# Antibody Fv mutations against a CopG family protein

The target was a CopG family ribbon-helix-helix protein from an Acidobacteriota bacterium, possibly a single domain.

Target sequence: MPGDQLRNRTVGSKMTESEYEQLVAVAERDGLTLGEWCREVLLAQASTTEGTKPIATEQTLLAEVMALRTILLNALFKLAQGAVLTTEELDRLIEQADGERFERAQERVAEVPTGGRS

Starting Fv, numbered sequentially along each chain: VH: EVQLVESGGGLVQPGGSLRLSCAASEFFGKFAMDSWVRQAPGKGLEWVSVIYGEGFKYYADSVKGRFTISRDSSKNTLYLQMNSLRAEDTAVYYCARSEEVNVLDYWGQGTLVTVSS VL: DIQMTQPPSPLFASVGDRVTITCRASQSISDYLAWYQQKPGKAPKLLIYKGDISGSGVPSRFSGSGSETEFTLTISSLQPDDFATYYCQQSLSTPLTFGQGTKVEIK

Here is the predicted structure of the unmutated complex.
């Protein structure tokens, strides 16, 4: 409409038949044309690129998940071996997991493949 | 049977650093439990540090803050980074692996660390 | 920390003797105790764990007994190869702690 910027530029990428069919199916599931679905996904992704630093909530959530994972797996190791898990050992495990949680979260993010077709 | 071979020992001055390595013949699983134990000349055994599970690390009070245990699963190697070395750190350092929790089932041959002016 | 105490060294014995080595914990450790043998210039070798379970390849003349705070390693018939230093170690919790060692020497 007048007053808004017209959508007069096209962004395109070549897809295999299989890739195209997959995207059409997803767009239809969401009640969108393929073009509208692509536009919404691309603009959503572009918005996250402006905030290249993870927001504090996402960083904290991943860190808490890593702390929980460290505590759970190391406690299960002791118990599966039939060992006594003393309160002192549990306290040390929690303290270490808490102290390392952000570093472990960063390591997980770094393990994400950069994959995609060139 | 696990075979363990330590290396990296030597003569170092007080305040210096050394990194000990322990090569293992078998793959380090995620839940492997590995320790460093030391023995000063003519003295008994003293546990130094342990690493197990998802990287849980614990240290004897005498080395906490100065020593760091780590392992590299891709190289089947356990490490002990020793910083701010003191004369009382002079010892043969053994790496050990546990099959039973807190039991030292397999031992390496030891590597000598001498801290002297 | 759990302190482990062994009697003063050395312990003198002859080939063929029954040798007993004691170990006392400063608090109850249930049956979480291991015994190690060490010869001069060599690494320790696990003999007994969990109080009375033999390590792999350990001769049957070595046995362990005791629980809670008092433990004993017994060599039923001392062989020439058994002259060595013997350490107990509590395996209940970190920090892992050892006794001072008991050296078995020829009489």
């Amino acid at each position: 409409m007048p007053g808004d910027q017209l959508r007069n530029r096209t962004v395109g990428s070549k897809m295999t038949e299989s890739e195209y069919e997959q995207l059409v199916a997803v767009a239809e599931r969401d009640g969108l044309t393929l073009g509208e679905w692509c536009r919404e996904v691309l603009l959503a992704q572009a918005s996250t690129t402006e905030g290249t630093k993870p927001i504090a909530t996402e960083q904290t959530l991943l860190a808490e998940v890593m702390a929980l994972r460290t505590i759970l797996l190391n406690a299960l190791f002791k118990l599966a071996q039939g060992a006594v898990l003393t309160t002192e050992e549990l306290d040390r495990l929690i303290e270490q997991a808490d102290g390392e949680r952000f570093e472990r979260a960063q390591e997980r993010v770094a393990e994400v493949p950069t994959g995609g077709r060139s | 049977e696990v075979q363990l071979v330590e290396s990296g020992g030597g003569l170092v001055q007080p305040g210096g650093s050394l990194r000990l390595s322990c090569a293992a013949s078998e793959f380090f699983g995620k839940f492997a439990m590995d320790s460093w134990v030391r023995q000063a000349p003519g003295k008994g055994l003293e546990w130094v540090s342990v690493i197990y599970g998802e990287g849980f690390k614990y240290y004897a009070d005498s080395v906490k803050g100065r020593f760091t245990i780590s392992r590299d699963s891709s190289k089947n190697t356990l490490y002990l980074q020793m910083n701010s070395l003191r004369a009382e750190d002079t010892a043969v350092y053994y790496c050990a692996r546990s099959e039973e929790v807190n039991v030292l089932d397999y031992w390496g041959q030891g590597t000598l660390v001498t801290v002297s002016s | 920390d759990i302190q482990m105490t062994q009697p003063p060294s050395p312990l003198f014995a002859s080939v063929g003797d029954r040798v007993t080595i004691t170990c006392r914990a400063s608090q109850s450790i249930s049956d979480y105790l291991a015994w190690y043998q060490q010869k001069p210039g060599k690494a320790p070798k696990l003999l007994i764990y969990k109080g009375d379970i033999s390590g792999s390849g350990v001769p049957s003349r070595f046995s362990g007994s005791g629980s809670e705070t008092e433990f004993t390693l017994t060599i039923s018939s001392l062989q020439p190869d058994d002259f060595a230093t013997y350490y107990c170690q509590q395996s209940l919790s970190t920090p892992l702690t050892f006794g001072q060692g008991t050296k078995v020497e020829i009489k």

All structures and binding effects here came from prediction, not laboratory measurement.

## Step 1: heavy-chain phenylalanine 56 to glutamine and glutamate 99 to glutamine

These CDR-H2 and CDR-H3 mutations were predicted to disfavor binding. Neither this variant nor the starting design docked reliably, so contacts could not explain the difference. The starting design remained the parent.

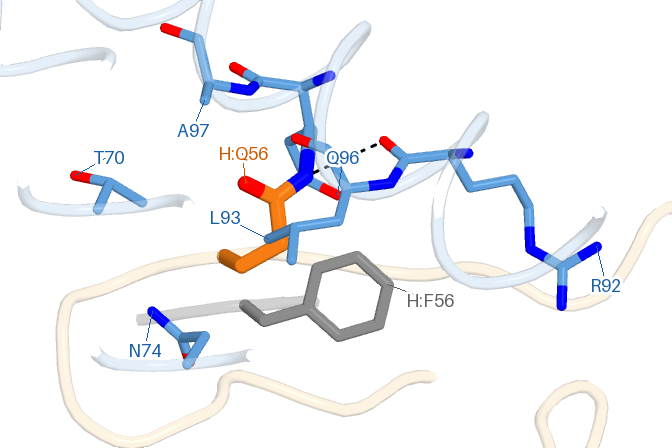
Heavy-chain phenylalanine 56 to glutamine near target Asn74, Arg92, Leu93 and Gln96, with the old side chain gray, the new one orange and target residues blue. In every panel, a dashed line is a polar contact in that particular model; the text counts only contacts that most of the models share.

## Step 2: heavy-chain asparagine 102 to glutamine

With this CDR-H3 mutation, the predicted hold on the target tightened. A credible pose emerged, with Gln102 hydrogen-bonding to target Lys78 and packing against target Ala83. The extra methylene probably brought the amide within reach of the lysine. This variant became the parent.

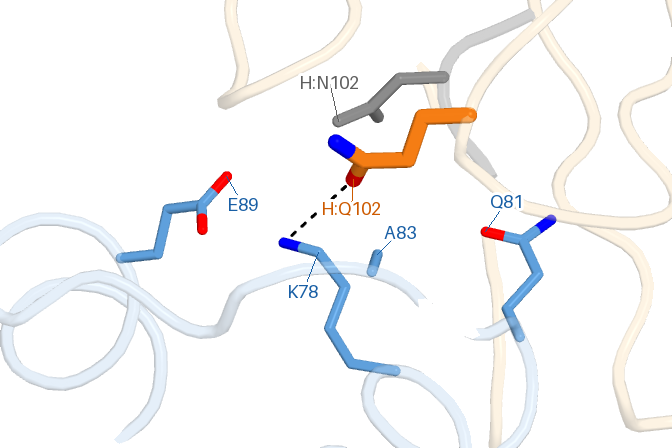
Heavy-chain asparagine 102 to glutamine, with target Lys78, Gln81 and Ala83.

## Step 3: heavy-chain glycine 55 to histidine

Checked in silico, this CDR-H2 mutation looked like a large downgrade. Gly55 had only grazed target Asn74, Gln96 and Arg104, yet histidine left no reliable pose, perhaps for lack of room. The parent stayed.

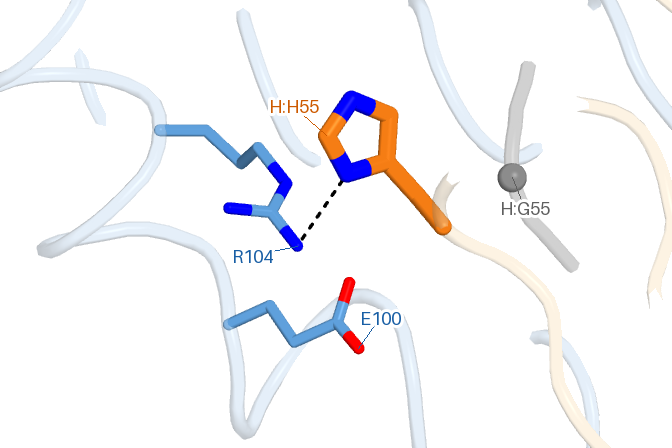
Heavy-chain glycine 55 to histidine, with target Glu100 and Arg104.

## Step 4: heavy-chain glycine 55 to serine

The computed call on serine at this CDR-H2 position was worse, and it was dropped. Even a small side chain unsettled the pose, though it cost less than histidine. The loop may have needed glycine's compactness or backbone freedom.

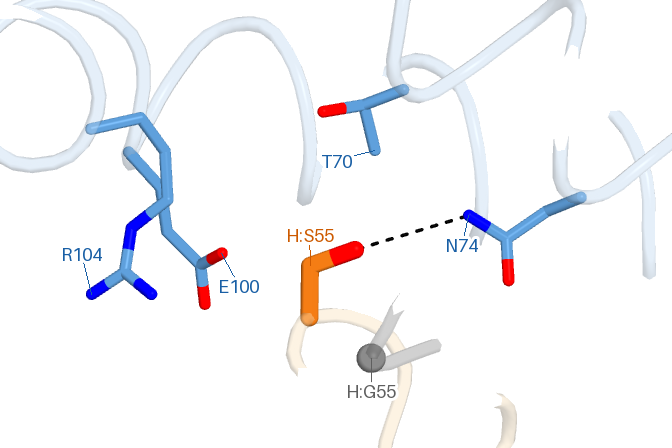
Heavy-chain glycine 55 to serine, with target Asn74, Glu100 and Arg104.

## Step 5: heavy-chain lysine 30 to isoleucine and tyrosine 58 to proline

These CDR-H1 and CDR-H2 mutations were predicted to strongly disfavor binding. Lys30 had brushed target Phe77 and Tyr58 had rested against target Arg92, but the variant had no dependable pose. Proline removed an aromatic ring and constrained the backbone, though its share of the loss was unknown. Neither was kept.

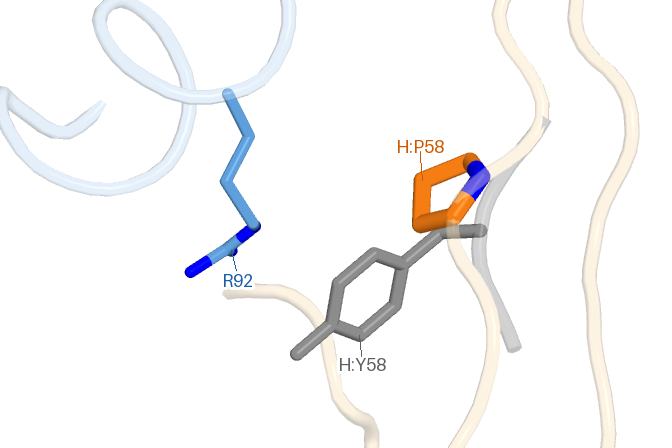
Heavy-chain tyrosine 58 to proline, with target Arg92.

## Step 6: heavy-chain valine 101 to tyrosine

With this CDR-H3 mutation, the modelled hold tightened. Like valine, tyrosine made a backbone-to-backbone hydrogen bond with target Gln81 and packed against target Gly82. Light-chain Tyr32 gained a hydrogen bond to the backbone of that glycine, so the benefit may have been indirect. This variant became the parent.

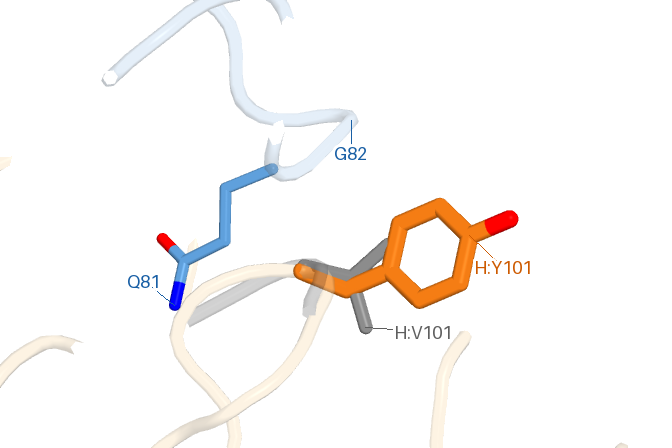
Heavy-chain valine 101 to tyrosine, with target Gln81 and Gly82.

## Step 7: heavy-chain glutamine 102 to glycine

In silico, this CDR-H3 mutation looked like a downgrade. Glycine made a backbone hydrogen bond to target Gln81 but gave up the bond to target Lys78 and the packing on Lys78 and Ala83. Side-chain reach again seemed to matter, and Gln102 stayed.

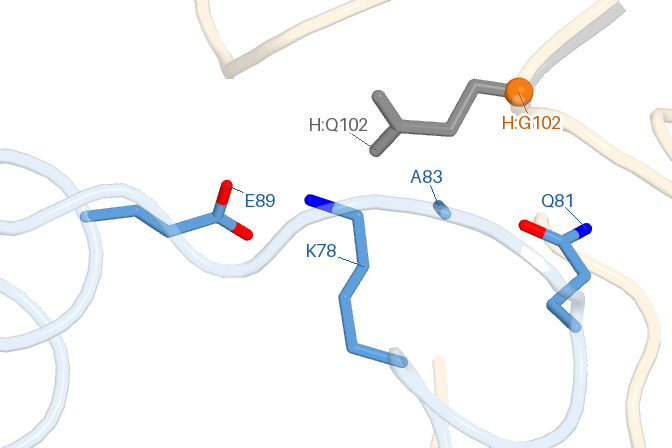
Heavy-chain glutamine 102 to glycine, with target Lys78, Gln81 and Ala83.

## Step 8: heavy-chain glutamine 102 to asparagine and light-chain serine 54 to leucine

The predicted call on this CDR-H3 and CDR-L2 pair was worse. Asn102 only skimmed target Lys78, Gln81 and Ala83, and light-chain Tyr32 lost its bond to target Gly82. Light-chain position 54 made no lasting contact either way. The shorter amide was the likelier cause, consistent with step 2. The parent stayed.

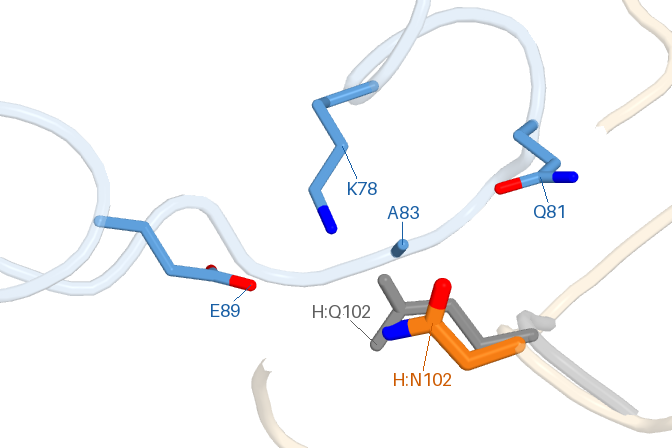
Heavy-chain glutamine 102 to asparagine, with target Lys78, Gln81 and Ala83.

## Step 9: heavy-chain serine 98 to histidine and tyrosine 101 to leucine

These CDR-H3 mutations were predicted to strongly disfavor binding. Ser98 had hydrogen-bonded to target Gln81 through both backbone and side chain, while Tyr101 had engaged target Gln81 and Gly82. No reliable pose survived. Crowding by histidine was plausible, but the two effects could not be separated. Both were discarded.

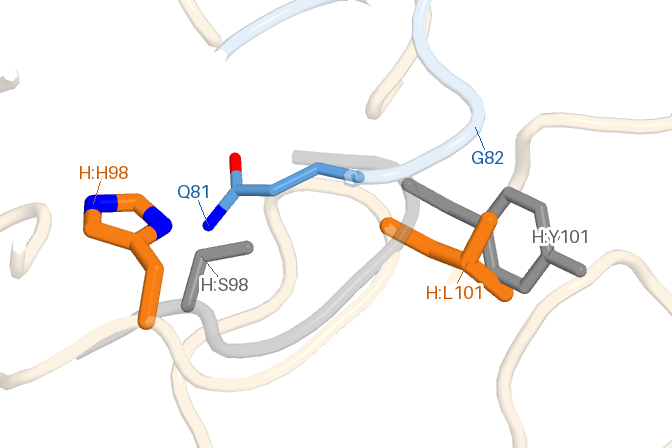
Heavy-chain serine 98 to histidine and tyrosine 101 to leucine, with target Gln81 and Gly82.

## Step 10: heavy-chain glutamine 102 to asparagine and light-chain serine 93 to aspartate

With these CDR-H3 and CDR-L3 mutations, the predicted hold loosened. Asn102 again lacked the bond to target Lys78. Light-chain Ser93 had lightly touched target Thr86 and Glu89, and aspartate put a negative charge beside that glutamate, probably repelling it. Heavy-chain Tyr52 gained a hydrogen bond to target Glu89, but light-chain Thr94 lost its backbone bond there, and heavy-chain Ser98 lost its bonds to target Gln81. Either mutation could have contributed, and the parent stayed.

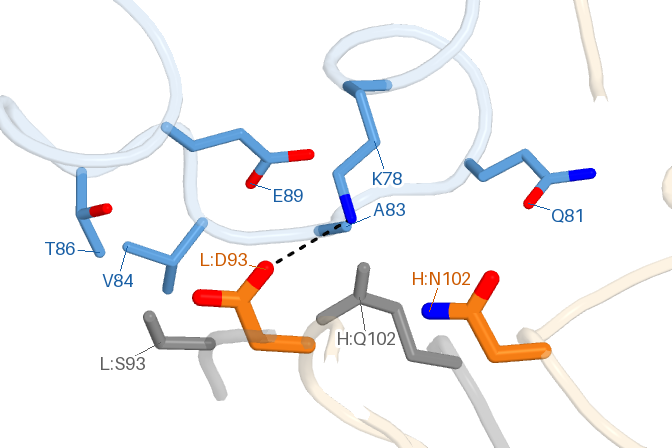
Heavy-chain glutamine 102 to asparagine and light-chain serine 93 to aspartate, with target Lys78, Gln81, Thr86 and Glu89.

## Step 11: heavy-chain lysine 57 to proline

Checked computationally, this CDR-H2 mutation looked like a downgrade and was dropped. The backbone hydrogen bond to target Gln96 faded to a light touch, possibly because proline lacks an amide hydrogen. The loop apparently shifted: heavy-chain Phe56 gained packing on target Thr70 and Arg104, while heavy-chain Glu54 lost its contacts with target Leu73, Asn74 and Arg104.

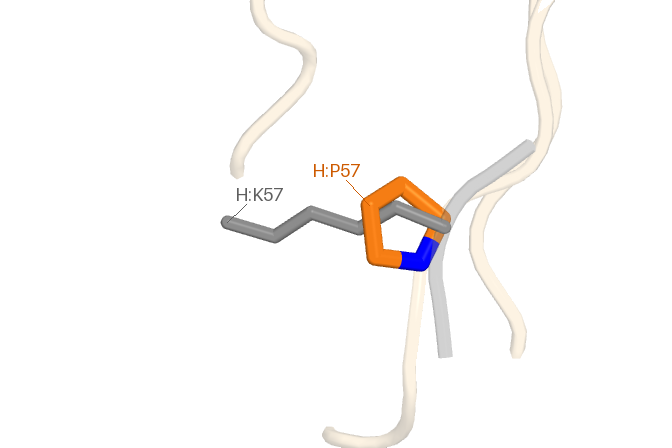
Heavy-chain lysine 57 to proline, with the old binder overlaid on the new pose and no target residue close enough to draw.

## Step 12: heavy-chain glutamate 54 to threonine and tyrosine 58 to asparagine

The computed call on this CDR-H2 pair was far worse. Glu54 had packed against target Leu73 and made backbone hydrogen bonds to target Asn74 and Arg104, while Tyr58 had lain against target Arg92. As in step 5, the pose dissolved when Tyr58 was replaced. That suggested its ring mattered, although neither step isolated it. The parent stayed.

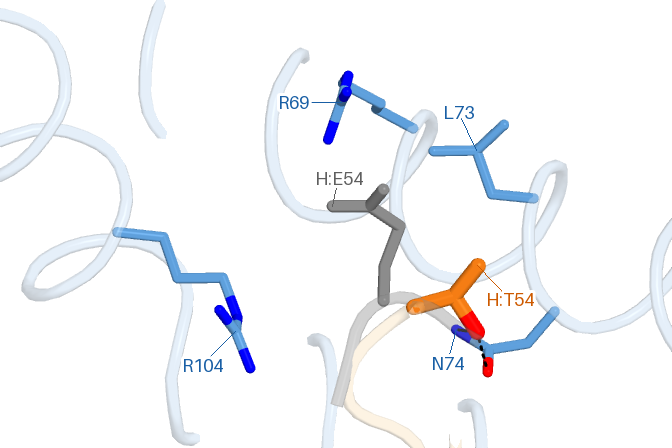
Heavy-chain glutamate 54 to threonine, with target Leu73, Asn74 and Arg104.

## Step 13: heavy-chain glutamate 54 to valine and lysine 57 to arginine

These CDR-H2 mutations were predicted to favor binding. Val54 kept the contacts with target Leu73 and Asn74, lost the bond to target Arg104 and added packing on target Thr70, a reasonable fit for a nonpolar side chain. Arg57 retained the backbone bond to target Gln96 and added a salt bridge with target Glu100. Either could have driven the gain, and both entered the parent.

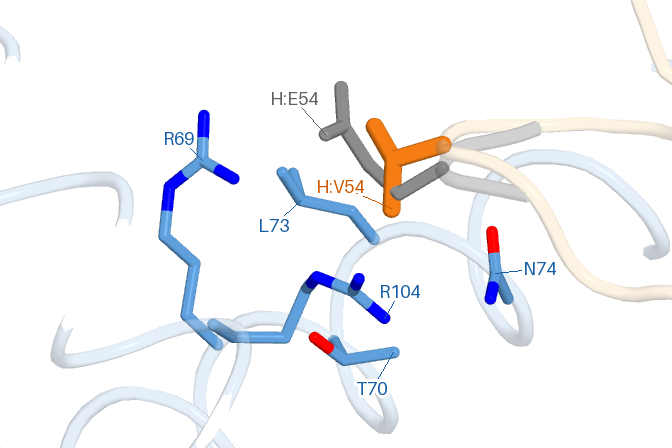
Heavy-chain glutamate 54 to valine, with target Thr70, Leu73, Asn74 and Arg104.

## Step 14: light-chain isoleucine 53 to asparagine and leucine 92 to tyrosine

With these CDR-L2 and CDR-L3 mutations, the modelled hold tightened. Leu92 had packed against target Val84, and the broader tyrosine also covered target Thr86. Position 53 had no persistent contact before or after, making Tyr92 the likelier, though unproven, contributor. Both were carried forward.

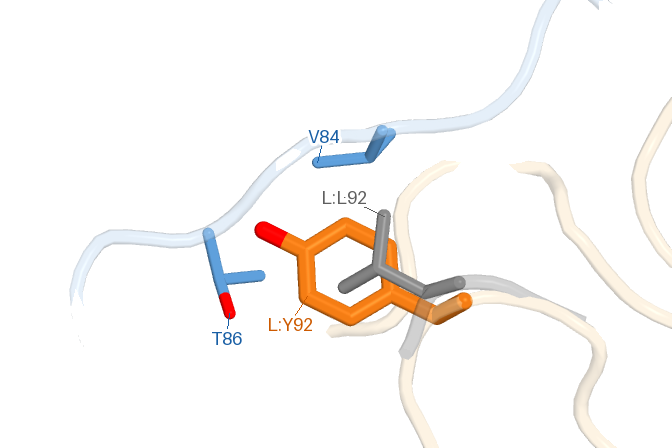
Light-chain leucine 92 to tyrosine, with target Val84 and Thr86.

## Step 15: heavy-chain methionine 33 to phenylalanine and phenylalanine 56 to tryptophan

In silico, this CDR-H1 and CDR-H2 pair looked like a large downgrade. Met33 had packed against target Phe77, whereas Phe33 made no stable contact. Phe56 had lain on target Arg92, Leu93 and Gln96, but tryptophan sat against target Asn74, Lys78, Leu85, Glu89 and Leu93. Heavy-chain Val54 left target Thr70, heavy-chain Tyr58 lost a hydrogen bond to target Arg92, and heavy-chain Ser98 lost its backbone bond to target Gln81. The parent stayed.

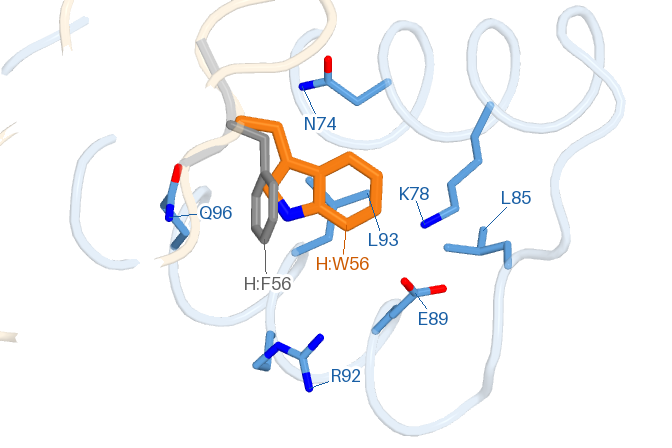
Heavy-chain phenylalanine 56 to tryptophan, with target Asn74, Lys78, Arg92, Leu93 and Gln96.

## Step 16: heavy-chain phenylalanine 56 to tryptophan

The predicted call on this CDR-H2 mutation alone was worse, and it was dropped. Tryptophan made the same contacts as in step 15, and light-chain Ser93 gained a hydrogen bond to target Thr86. However, heavy-chain Met33 left target Phe77, and the same heavy-chain Val54 and Tyr58 contacts disappeared. The bulkier ring apparently displaced its neighbors. The milder loss suggested that Phe33 had added its own penalty.

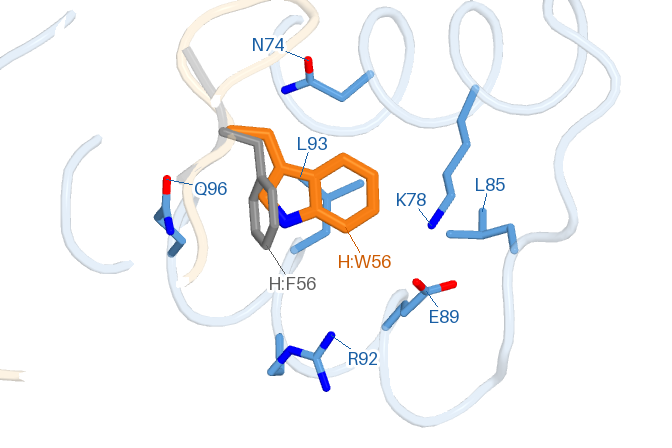
Heavy-chain phenylalanine 56 to tryptophan, with target Leu85, Glu89, Arg92 and Leu93.

## Final design and target preferences

The best design came from step 14: VH: EVQLVESGGGLVQPGGSLRLSCAASEFFGKFAMDSWVRQAPGKGLEWVSVIYGVGFRYYADSVKGRFTISRDSSKNTLYLQMNSLRAEDTAVYYCARSEEYQVLDYWGQGTLVTVSS VL: DIQMTQPPSPLFASVGDRVTITCRASQSISDYLAWYQQKPGKAPKLLIYKGDNSGSGVPSRFSGSGSETEFTLTISSLQPDDFATYYCQQSYSTPLTFGQGTKVEIK

It carried heavy-chain Val54, Arg57, Tyr101 and Gln102 with light-chain Asn53 and Tyr92. It was predicted to bind far better than the starting design, with moderate confidence in the interface.

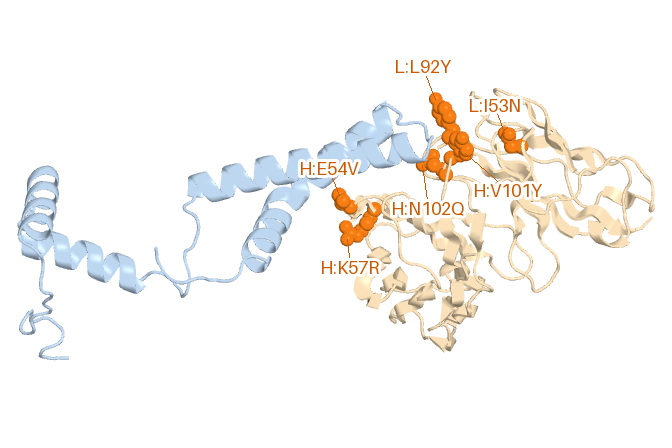
The final complex, with the target pale blue, the binder pale orange and mutated side chains as orange spheres.

Along the target's helices, the predictions favored nonpolar and aromatic packing: heavy-chain Phe31, Met33 and Tyr52 on target Phe77, heavy-chain Val54 on target Thr70 and Leu73, and heavy-chain Phe56 and Tyr58 around target Arg92. Heavy-chain Arg57 supplied a positive charge for target Glu100, despite lying near target Arg104.

Around target Lys78 to Ala83, they favored hydrogen bonding from a small heavy-chain Ser98, the backbone of heavy-chain Tyr101 and the long amide of heavy-chain Gln102. Light-chain Tyr32 and Tyr92 covered the target loop at Gly82, Val84 and Thr86, while light-chain Thr94 hydrogen-bonded to target Glu89 and Arg92.

The predictions argued against adding a side chain at heavy-chain 55, tryptophan at 56, proline at 57 or a shorter residue at 102. On evidence from paired mutations only, they also disfavored replacing heavy-chain Tyr58, enlarging heavy-chain Ser98 or placing an acid beside target Glu89.